A tryptophan flanked by glycines in a loop is the most distinctive residue of this largely helical site on 5-oxoprolinase from Sphingobacteriaceae. The binder was an antibody Fv, numbered sequentially along each chain. All structures and binding outcomes here were computed, and none came from an assay.

Target sequence: MSTPNLYQHLLEKFSYYTINELIQLNNDTVSEKGWGSSKSTFRTALISTFSKRGLDLSNIISREDGFTSVKYVAVRLEKNTLIPIVQ

Starting Fv: VH: QVQLVQSGAEVKKPGASVKVSCKASGYTFTDSIMHWVRQAPGQGLEWMGYIFLRLNRIKYNEKFRGKATMTSDTSASTAYMELSSLRSDDTAVYYCARTELGRPELMYWGQGTTVTVSS VL: DIVMTQSPSTLSASVGDRVTITCKASQDIFKFLAWYQQKPGKAPKLLISDATSLQSGVPSRFSGSGSGTEFTLTISSLQPDDFATYFCQQSFNDHLTFGQGTKLEIK

The two are predicted to dock like this:
Amino acid sequence: MSTPNLYQHLLEKFSYYTINELIQLNNDTVSEKGWGSSKSTFRTALISTFSKRGLDLSNIISREDGFTSVKYVAVRLEKNTLIPIVQ
Amino acid sequence: QVQLVQSGAEVKKPGASVKVSCKASGYTFTDSIMHWVRQAPGQGLEWMGYIFLRLNRIKYNEKFRGKATMTSDTSASTAYMELSSLRSDDTAVYYCARTELGRPELMYWGQGTTVTVSS
Amino acid sequence: DIVMTQSPSTLSASVGDRVTITCKASQDIFKFLAWYQQKPGKAPKLLISDATSLQSGVPSRFSGSGSGTEFTLTISSLQPDDFATYFCQQSFNDHLTFGQGTKLEIK
């Protein structure tokens, strides 16, 4: 395999970001309408990066009908926990 | 305070070579990348390549492969770029520029080195 | 290579005007776009990273927007210090490419 896929490329780029920079990217995705078709891949990599950093995502998890998903909300950091800004 | 100080202006004849230096100071040396960017008179910015200072790893823009040679002296926090077989169209301002740790943006720029190749 | 195309190439405006410069990428670069300001005889200065994040010390009249393939830099009320050339640059991959520049001139 000579070229990483988009998901792996994004994970590598995000590995160099600070937590505050990652939060800003998350909040931009919530406030902006102009995102392309790869938005789900971008968000998946971003959420995975939050998890790898050991952040508590429990306040932005939605569990409905046996599905777990991450809420599409802006957040702030309080200690180790991502807190929704607009609830 | 982060500074990148480049060597002084050079006037060269066609066929000569030139070595531009870029000394970095005012920051903790880490996994940062030094880029080289040129700007011909009245033209835009053109990326030439980078050197990863700590690891001495190099990537060239294919256009400048064989024209430019990038090196570094990590103990002196200095990057170098040598241009060989100079032609009049190599006349430009050459910048070194550095990212902040883990960031891809060119946060810090040297003052530029003007290389003039006159016939 | 990811081609970055700016428009307009030259923009004439007066102090106090709202100006917008656009930048289009040849492929999806998500938020990985920077804006630079360059004054004659000076090195470029980073204004905005990740399409929208204003660098420390940059006046709040500057703002960036966009994602994917289309991006804008806006100056809400033009000041004399803002007459310069502006470049976008993609940082999605490590082969950096710049837009051709937009020269902002006094009308």

In the starting model, light Phe30, Lys31 and Ser67 lay against target Trp35, and light Lys31 formed salt bridges with target Asp28 and Glu32. Each trial modified the parent sequence, meaning the best design up to that point.

## Trial 1: light 92 and 93

Light F92S replaced a ring that rested on target Leu6 and His9, at a position whose backbone hydrogen-bonded to target His9 and Lys13. Light N93E changed a residue that grazed target His9. Predicted affinity fell sharply, and the parent sequence was kept. No reliable pose emerged, possibly because serine cannot cover the same surface.

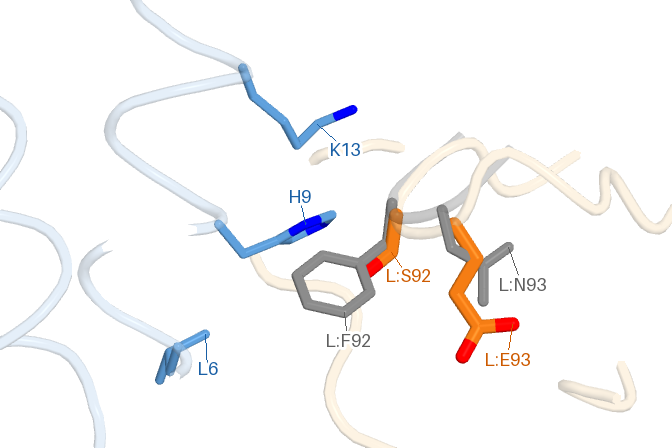
Light F92S and N93E are overlaid on the parent pose near target Leu6, His9 and Lys13, with old side chains gray, new ones orange and target residues blue. Dashes in these pictures mark polar contacts in a single prediction; the text goes by what most predictions agree on, which may be fewer bonds.

## Trial 2: light 53 and 92

Light F92M exchanged the same ring for a flexible chain, while light S53G removed a marginal contact with target Gln24. The calculation strongly disfavored the pair. Binding geometry was uncertain; hydrophobicity alone may not suffice at light 92, or glycine may have loosened its loop.

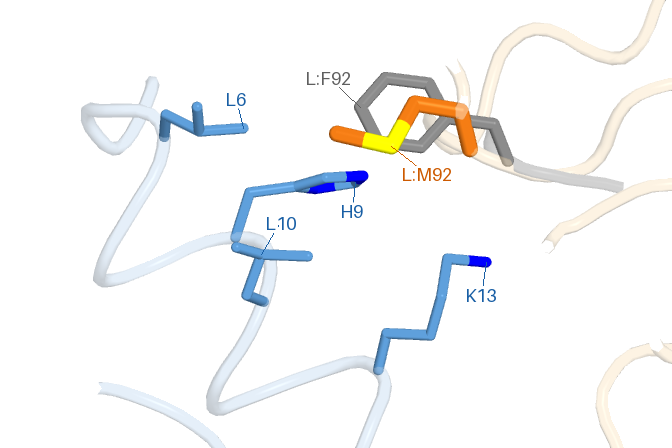
Light F92M is shown with target Leu6, His9, Leu10 and Lys13.

## Trial 3: heavy 33 and 52

Heavy I33V and F52Y altered CDR-H1 and CDR-H2 residues that had no persistent target contact. Together they were predicted to be beneficial, and both entered the parent sequence. Neither new residue engaged the target, but heavy Leu101 now lay against target Tyr16. The effect may have been indirect, through the positioning of CDR-H3.

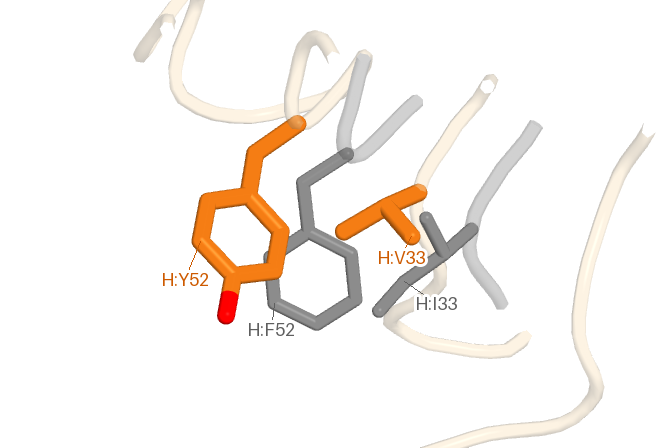
Heavy I33V and F52Y are shown, with no target residue near enough to draw.

## Trial 4: heavy 103 and light 32

Heavy R103H replaced an arginine that leaned on target Tyr17 and paired with target Glu21. Light F32D replaced a ring nestled among target Leu10, Lys13, Phe14 and Phe42. The variant was a far poorer predicted binder and could not be placed reliably. Burying a carboxylate and giving up a salt bridge were both plausible costs.

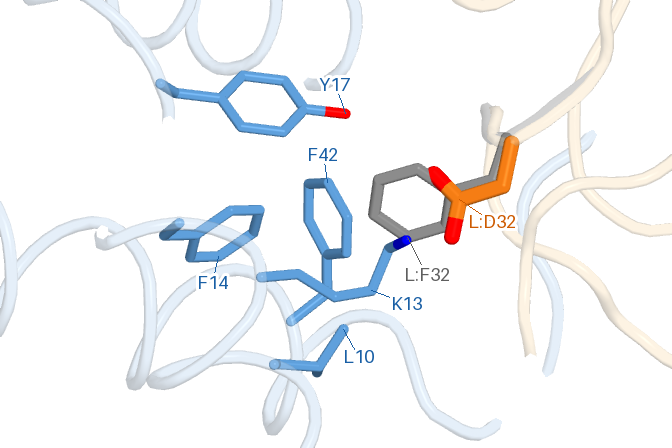
Light F32D is overlaid on the parent pose among target Leu10, Lys13, Phe14 and Phe42.

## Trial 5: light 53 and 92

Light S53N changed the serine bordering target Gln24, and light F92L the ring on target Leu6 and His9. Predicted affinity fell. Light Leu92 kept the backbone hydrogen bonds but lost the side-chain packing, a likely cause. Along the target loop's backbone, light Asp28 gained a hydrogen bond to Gly36 and light Ser67 lost one to Gly34.

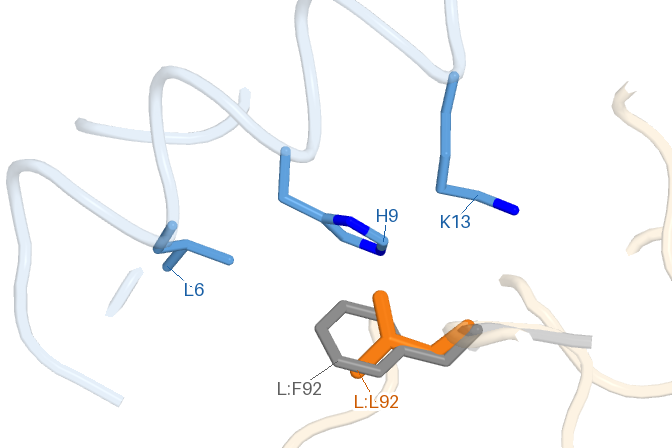
Light F92L is shown beside target Leu6, His9 and Lys13.

## Trial 6: heavy 102 and light 92

Heavy G102Y enlarged a residue that skimmed target Tyr16, and light F92N replaced the ring covering target Leu6 and His9. The pair was expected to hurt greatly. No dependable complex resulted; lost hydrophobic packing or crowding in CDR-H3 could have been responsible.

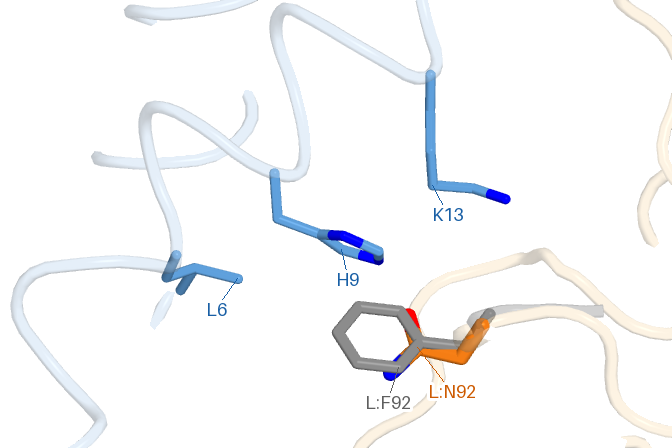
Light F92N is overlaid on the parent pose near target Leu6, His9 and Lys13.

## Trial 7: heavy 101 and light 32

Heavy L101S replaced the leucine on target Tyr16, and light F32Y added a hydroxyl to the ring beside target Phe14 and Phe42. Predicted affinity dropped steeply, leaving no credible pose. The hydroxyl may have suited this nonpolar pocket poorly, although the loss of leucine could also have mattered.

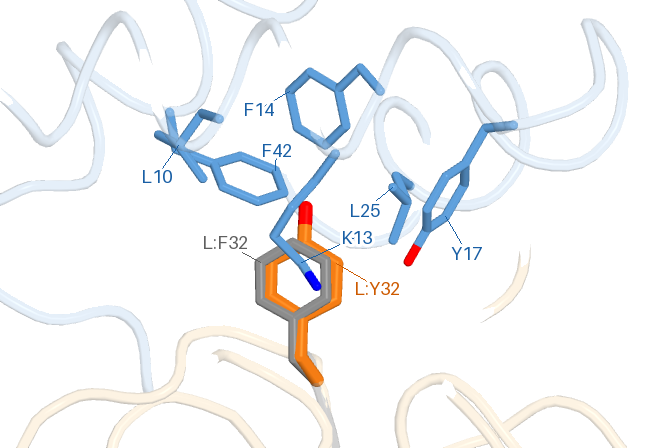
Light F32Y is overlaid on the parent pose among target Leu10, Phe14, Leu25 and Phe42.

## Trial 8: heavy 101 and light 93

Heavy L101P replaced the same partner of target Tyr16, while light N93Q lengthened a residue brushing target His9. The combination was predicted to be highly deleterious. Glutamine kept the faint contact, but proline made no lasting one, and light Phe32 separated from target Phe14. Proline may have distorted CDR-H3 and its neighbors.

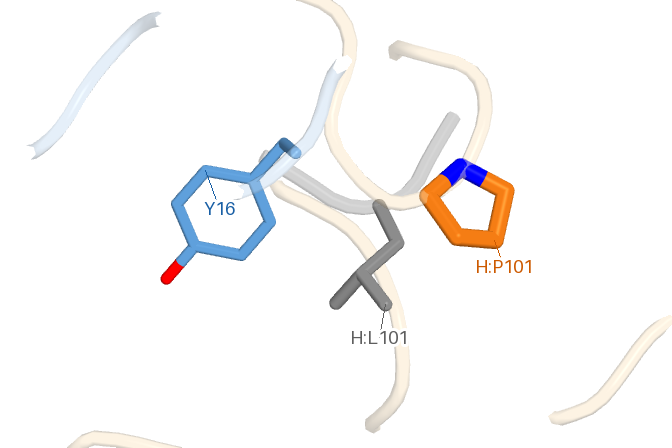
Heavy L101P is shown with target Tyr16.

## Trial 9: light 52 and 92

Light T52N changed a threonine that, in this parent sequence, only grazed target Asp28 and Glu32. Light F92Y extended the ring on target Leu6 and His9. Predicted affinity rose, and both substitutions were carried forward. Light Asn52 hydrogen-bonded to target Asp28, and light Tyr92 preserved the packing and backbone bonds, although light Ser67 lost its hydrogen bonds to the target loop. An amide suits a carboxylate partner, but neither substitution could be credited alone.

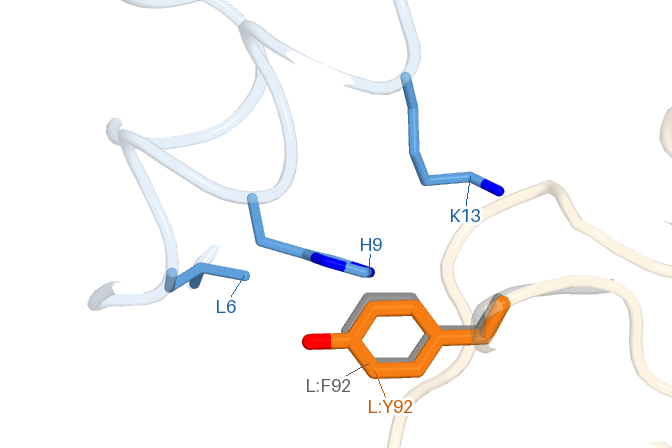
Light F92Y is shown beside target Leu6, His9 and Lys13.

## Trial 10: heavy 103 and light 52

Heavy R103L removed the charge paired with target Glu21, and light N52H replaced the amide bonded to target Asp28. The calculation heavily disfavored this variant and gave no trustworthy pose. Both target carboxylates had plausibly lost suitable partners.

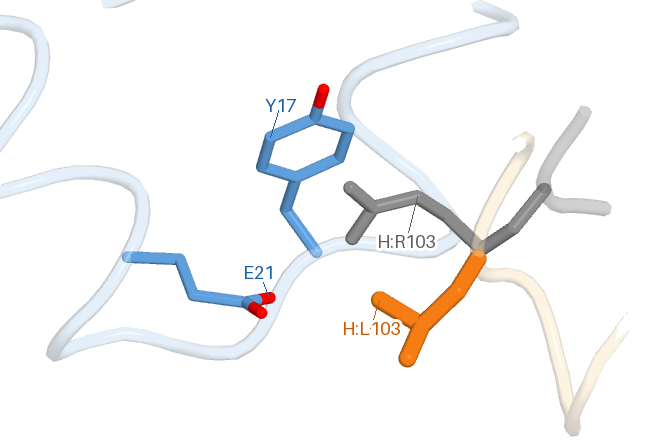
Heavy R103L is overlaid on the parent pose near target Tyr17 and Glu21.

## Trial 11: light 32 and 91

Light F32Y, in the pocket beside target Phe14, was combined with light S91F, at a serine whose backbone bonded to target Lys13. The result was a much poorer predicted binder with no settled placement. Enlarging both residues may have crowded target Lys13.

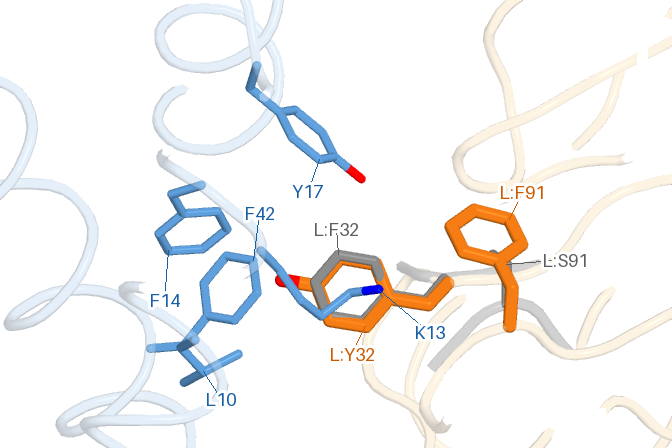
Light F32Y and S91F are overlaid on the parent pose near target Leu10, Lys13, Phe14 and Tyr17.

## Trial 12: heavy 103 and light 92

Heavy R103K exchanged the cation facing target Tyr17 and Glu21, and light Y92L replaced the ring on target Leu6 and His9. The pair was expected to hurt. Lysine retained the arginine's contacts and also reached target Tyr16, whereas leucine kept only the backbone bonds. As in trial 5, lost aromatic packing seemed the likelier cause.

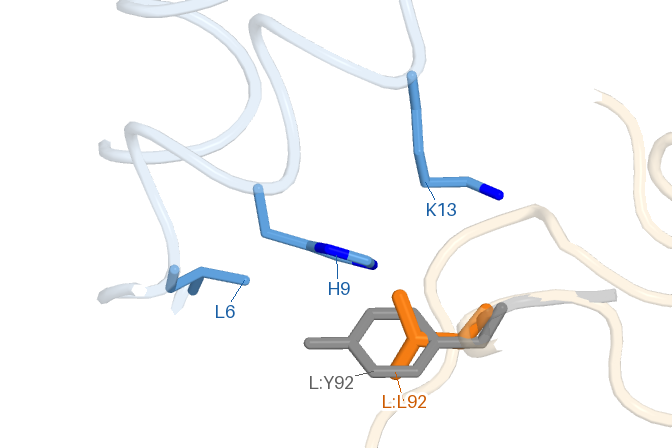
Light Y92L is shown with target Leu6, His9 and Lys13.

## Trial 13: light 31 and 91

Light K31R replaced the lysine lying across target Leu25, Asp28, Glu32 and Trp35, and light S91W enlarged the serine at target Lys13. Predicted affinity fell substantially. Arginine kept the salt bridges but left target Leu25, while tryptophan pressed against target Lys13 and Tyr17. Its bulk may have displaced neighbors, since heavy Leu101, heavy Arg103 and light Phe32 lost packing on target Tyr16, Tyr17 and Phe14, respectively.

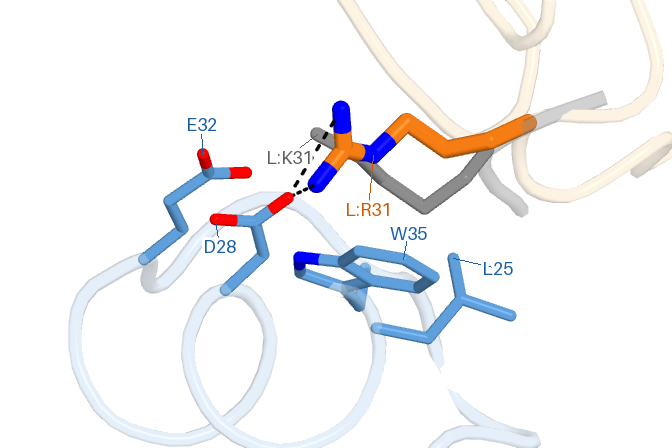
Light K31R is shown among target Leu25, Asp28, Glu32 and Trp35.

## Trial 14: heavy 104 and light 28

Heavy P104D changed a proline in slight contact with target Lys13, and light D28T a residue skirting target Gly36 and Ser38. The pair was predicted to be roughly neutral and was not retained. In a shifted pose, heavy Asp104 hydrogen-bonded to target His9 and paired with target Lys13, and heavy Arg57 paired with target Glu12. Losses apparently offset these gains, as heavy Arg103 left target Tyr17 and Glu21, and light Phe30 left target Leu6.

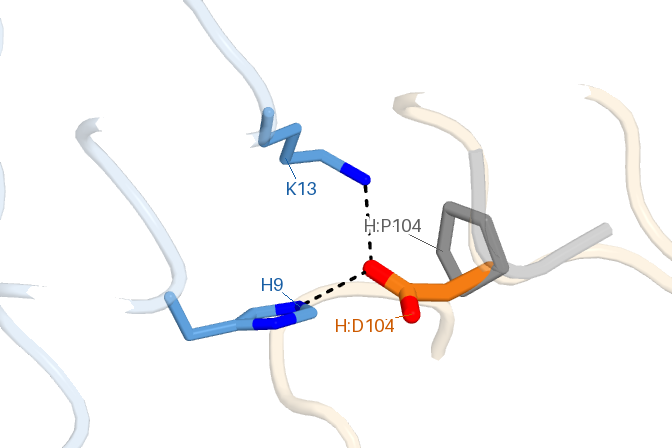
Heavy P104D is shown near target His9 and Lys13, with the parent binder overlaid on the new pose.

## Trial 15: heavy 102 and light 28

Heavy G102I added a branched side chain at the edge of target Tyr16, and light D28K reversed a charge near target Gly36 and Ser38. These substitutions were predicted to be severely deleterious, and no convincing complex formed. The faint original contacts did not explain this, although CDR-H3 may need glycine's flexibility.

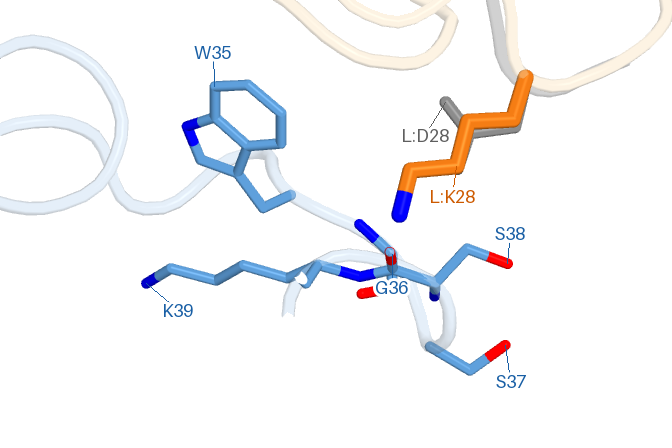
Light D28K is overlaid on the parent pose beside target Trp35, Gly36, Ser38 and Lys39.

## Trial 16: light 91 and 92

Light S91L enlarged the serine bonded to target Lys13, while light Y92F restored the original ring on target Leu6 and His9. Predicted affinity plunged, and the pose was unresolved. Because phenylalanine had been accommodated earlier, bulk at light 91 was the likelier problem.

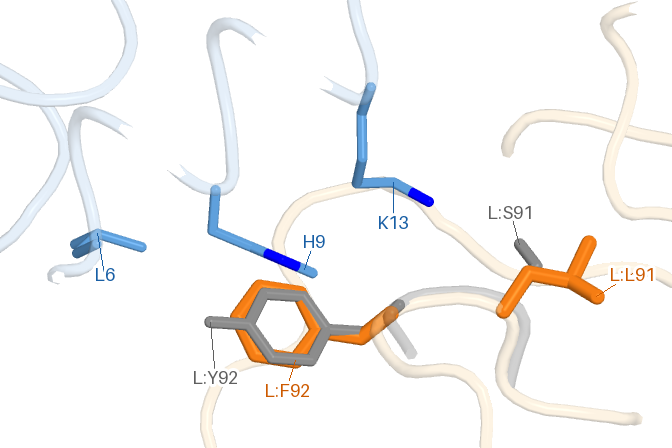
Light Y92F and S91L are overlaid on the parent pose near target Leu6, His9 and Lys13.

## Trial 17: heavy 101 and light 32

Heavy L101T shortened the residue on target Tyr16, and light F32L replaced the ring among target Leu10, Lys13, Phe14 and Phe42. The variant was strongly disfavored by the calculation and lacked a reliable pose. The smaller side chains may have left gaps at both hydrophobic contacts.

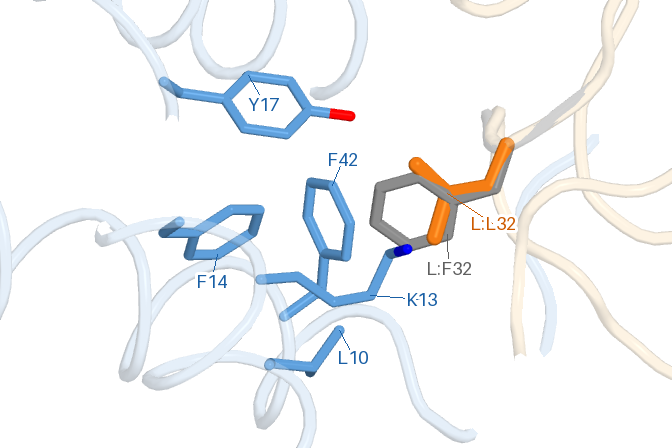
Light F32L is overlaid on the parent pose among target Leu10, Lys13, Phe14 and Phe42.

## Trial 18: heavy 103 and 104

Heavy R103L replaced the partner of target Tyr17 and Glu21, and heavy P104W the proline grazing target Lys13. Together they were expected to hurt badly. No clear binding mode emerged, perhaps owing to the missing charge, the added bulk or both.

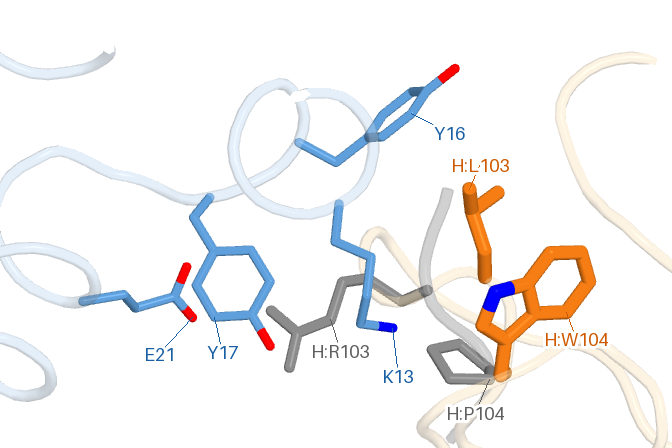
Heavy R103L and P104W are overlaid on the parent pose near target Lys13, Tyr16, Tyr17 and Glu21.

## Best design and target preferences

The best design was that of trial 9, carrying heavy I33V and F52Y with light T52N and F92Y. It was a far better predicted binder than the starting Fv, and its interface was modelled with confidence.

Final Fv: VH: QVQLVQSGAEVKKPGASVKVSCKASGYTFTDSVMHWVRQAPGQGLEWMGYIYLRLNRIKYNEKFRGKATMTSDTSASTAYMELSSLRSDDTAVYYCARTELGRPELMYWGQGTTVTVSS VL: DIVMTQSPSTLSASVGDRVTITCKASQDIFKFLAWYQQKPGKAPKLLISDANSLQSGVPSRFSGSGSGTEFTLTISSLQPDDFATYFCQQSYNDHLTFGQGTKLEIK

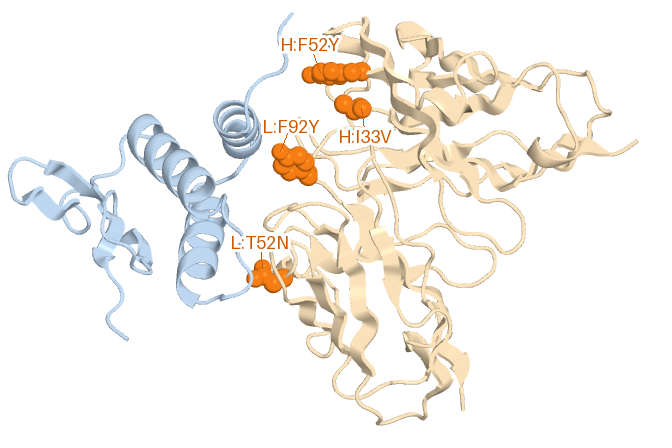
The final complex is shown with the target pale blue, the binder pale orange and side chains that differ from the start as orange spheres.

The predictions favored light-chain aromatics on the target's hydrophobic face: Phe30 against target Leu6, Trp35 and Phe42, Phe32 against target Leu10, Phe14 and Phe42, and Tyr92 or Phe92 against target Leu6 and His9. Around these, they favored cations at light 31, facing target Asp28 and Glu32, and at heavy 103, facing target Glu21. Heavy Leu101 covered target Tyr16, while light Asp50 and Asn52 hydrogen-bonded to target Tyr17 and Asp28, respectively.

Because substitutions came in pairs, and light 30 and 50 were never varied, these preferences remain inferences. Within that limit, the predictions favored keeping light 91 and heavy 102 small, and avoiding a nonaromatic light 92, an uncharged heavy 103, or replacement of light Phe32 or heavy Leu101.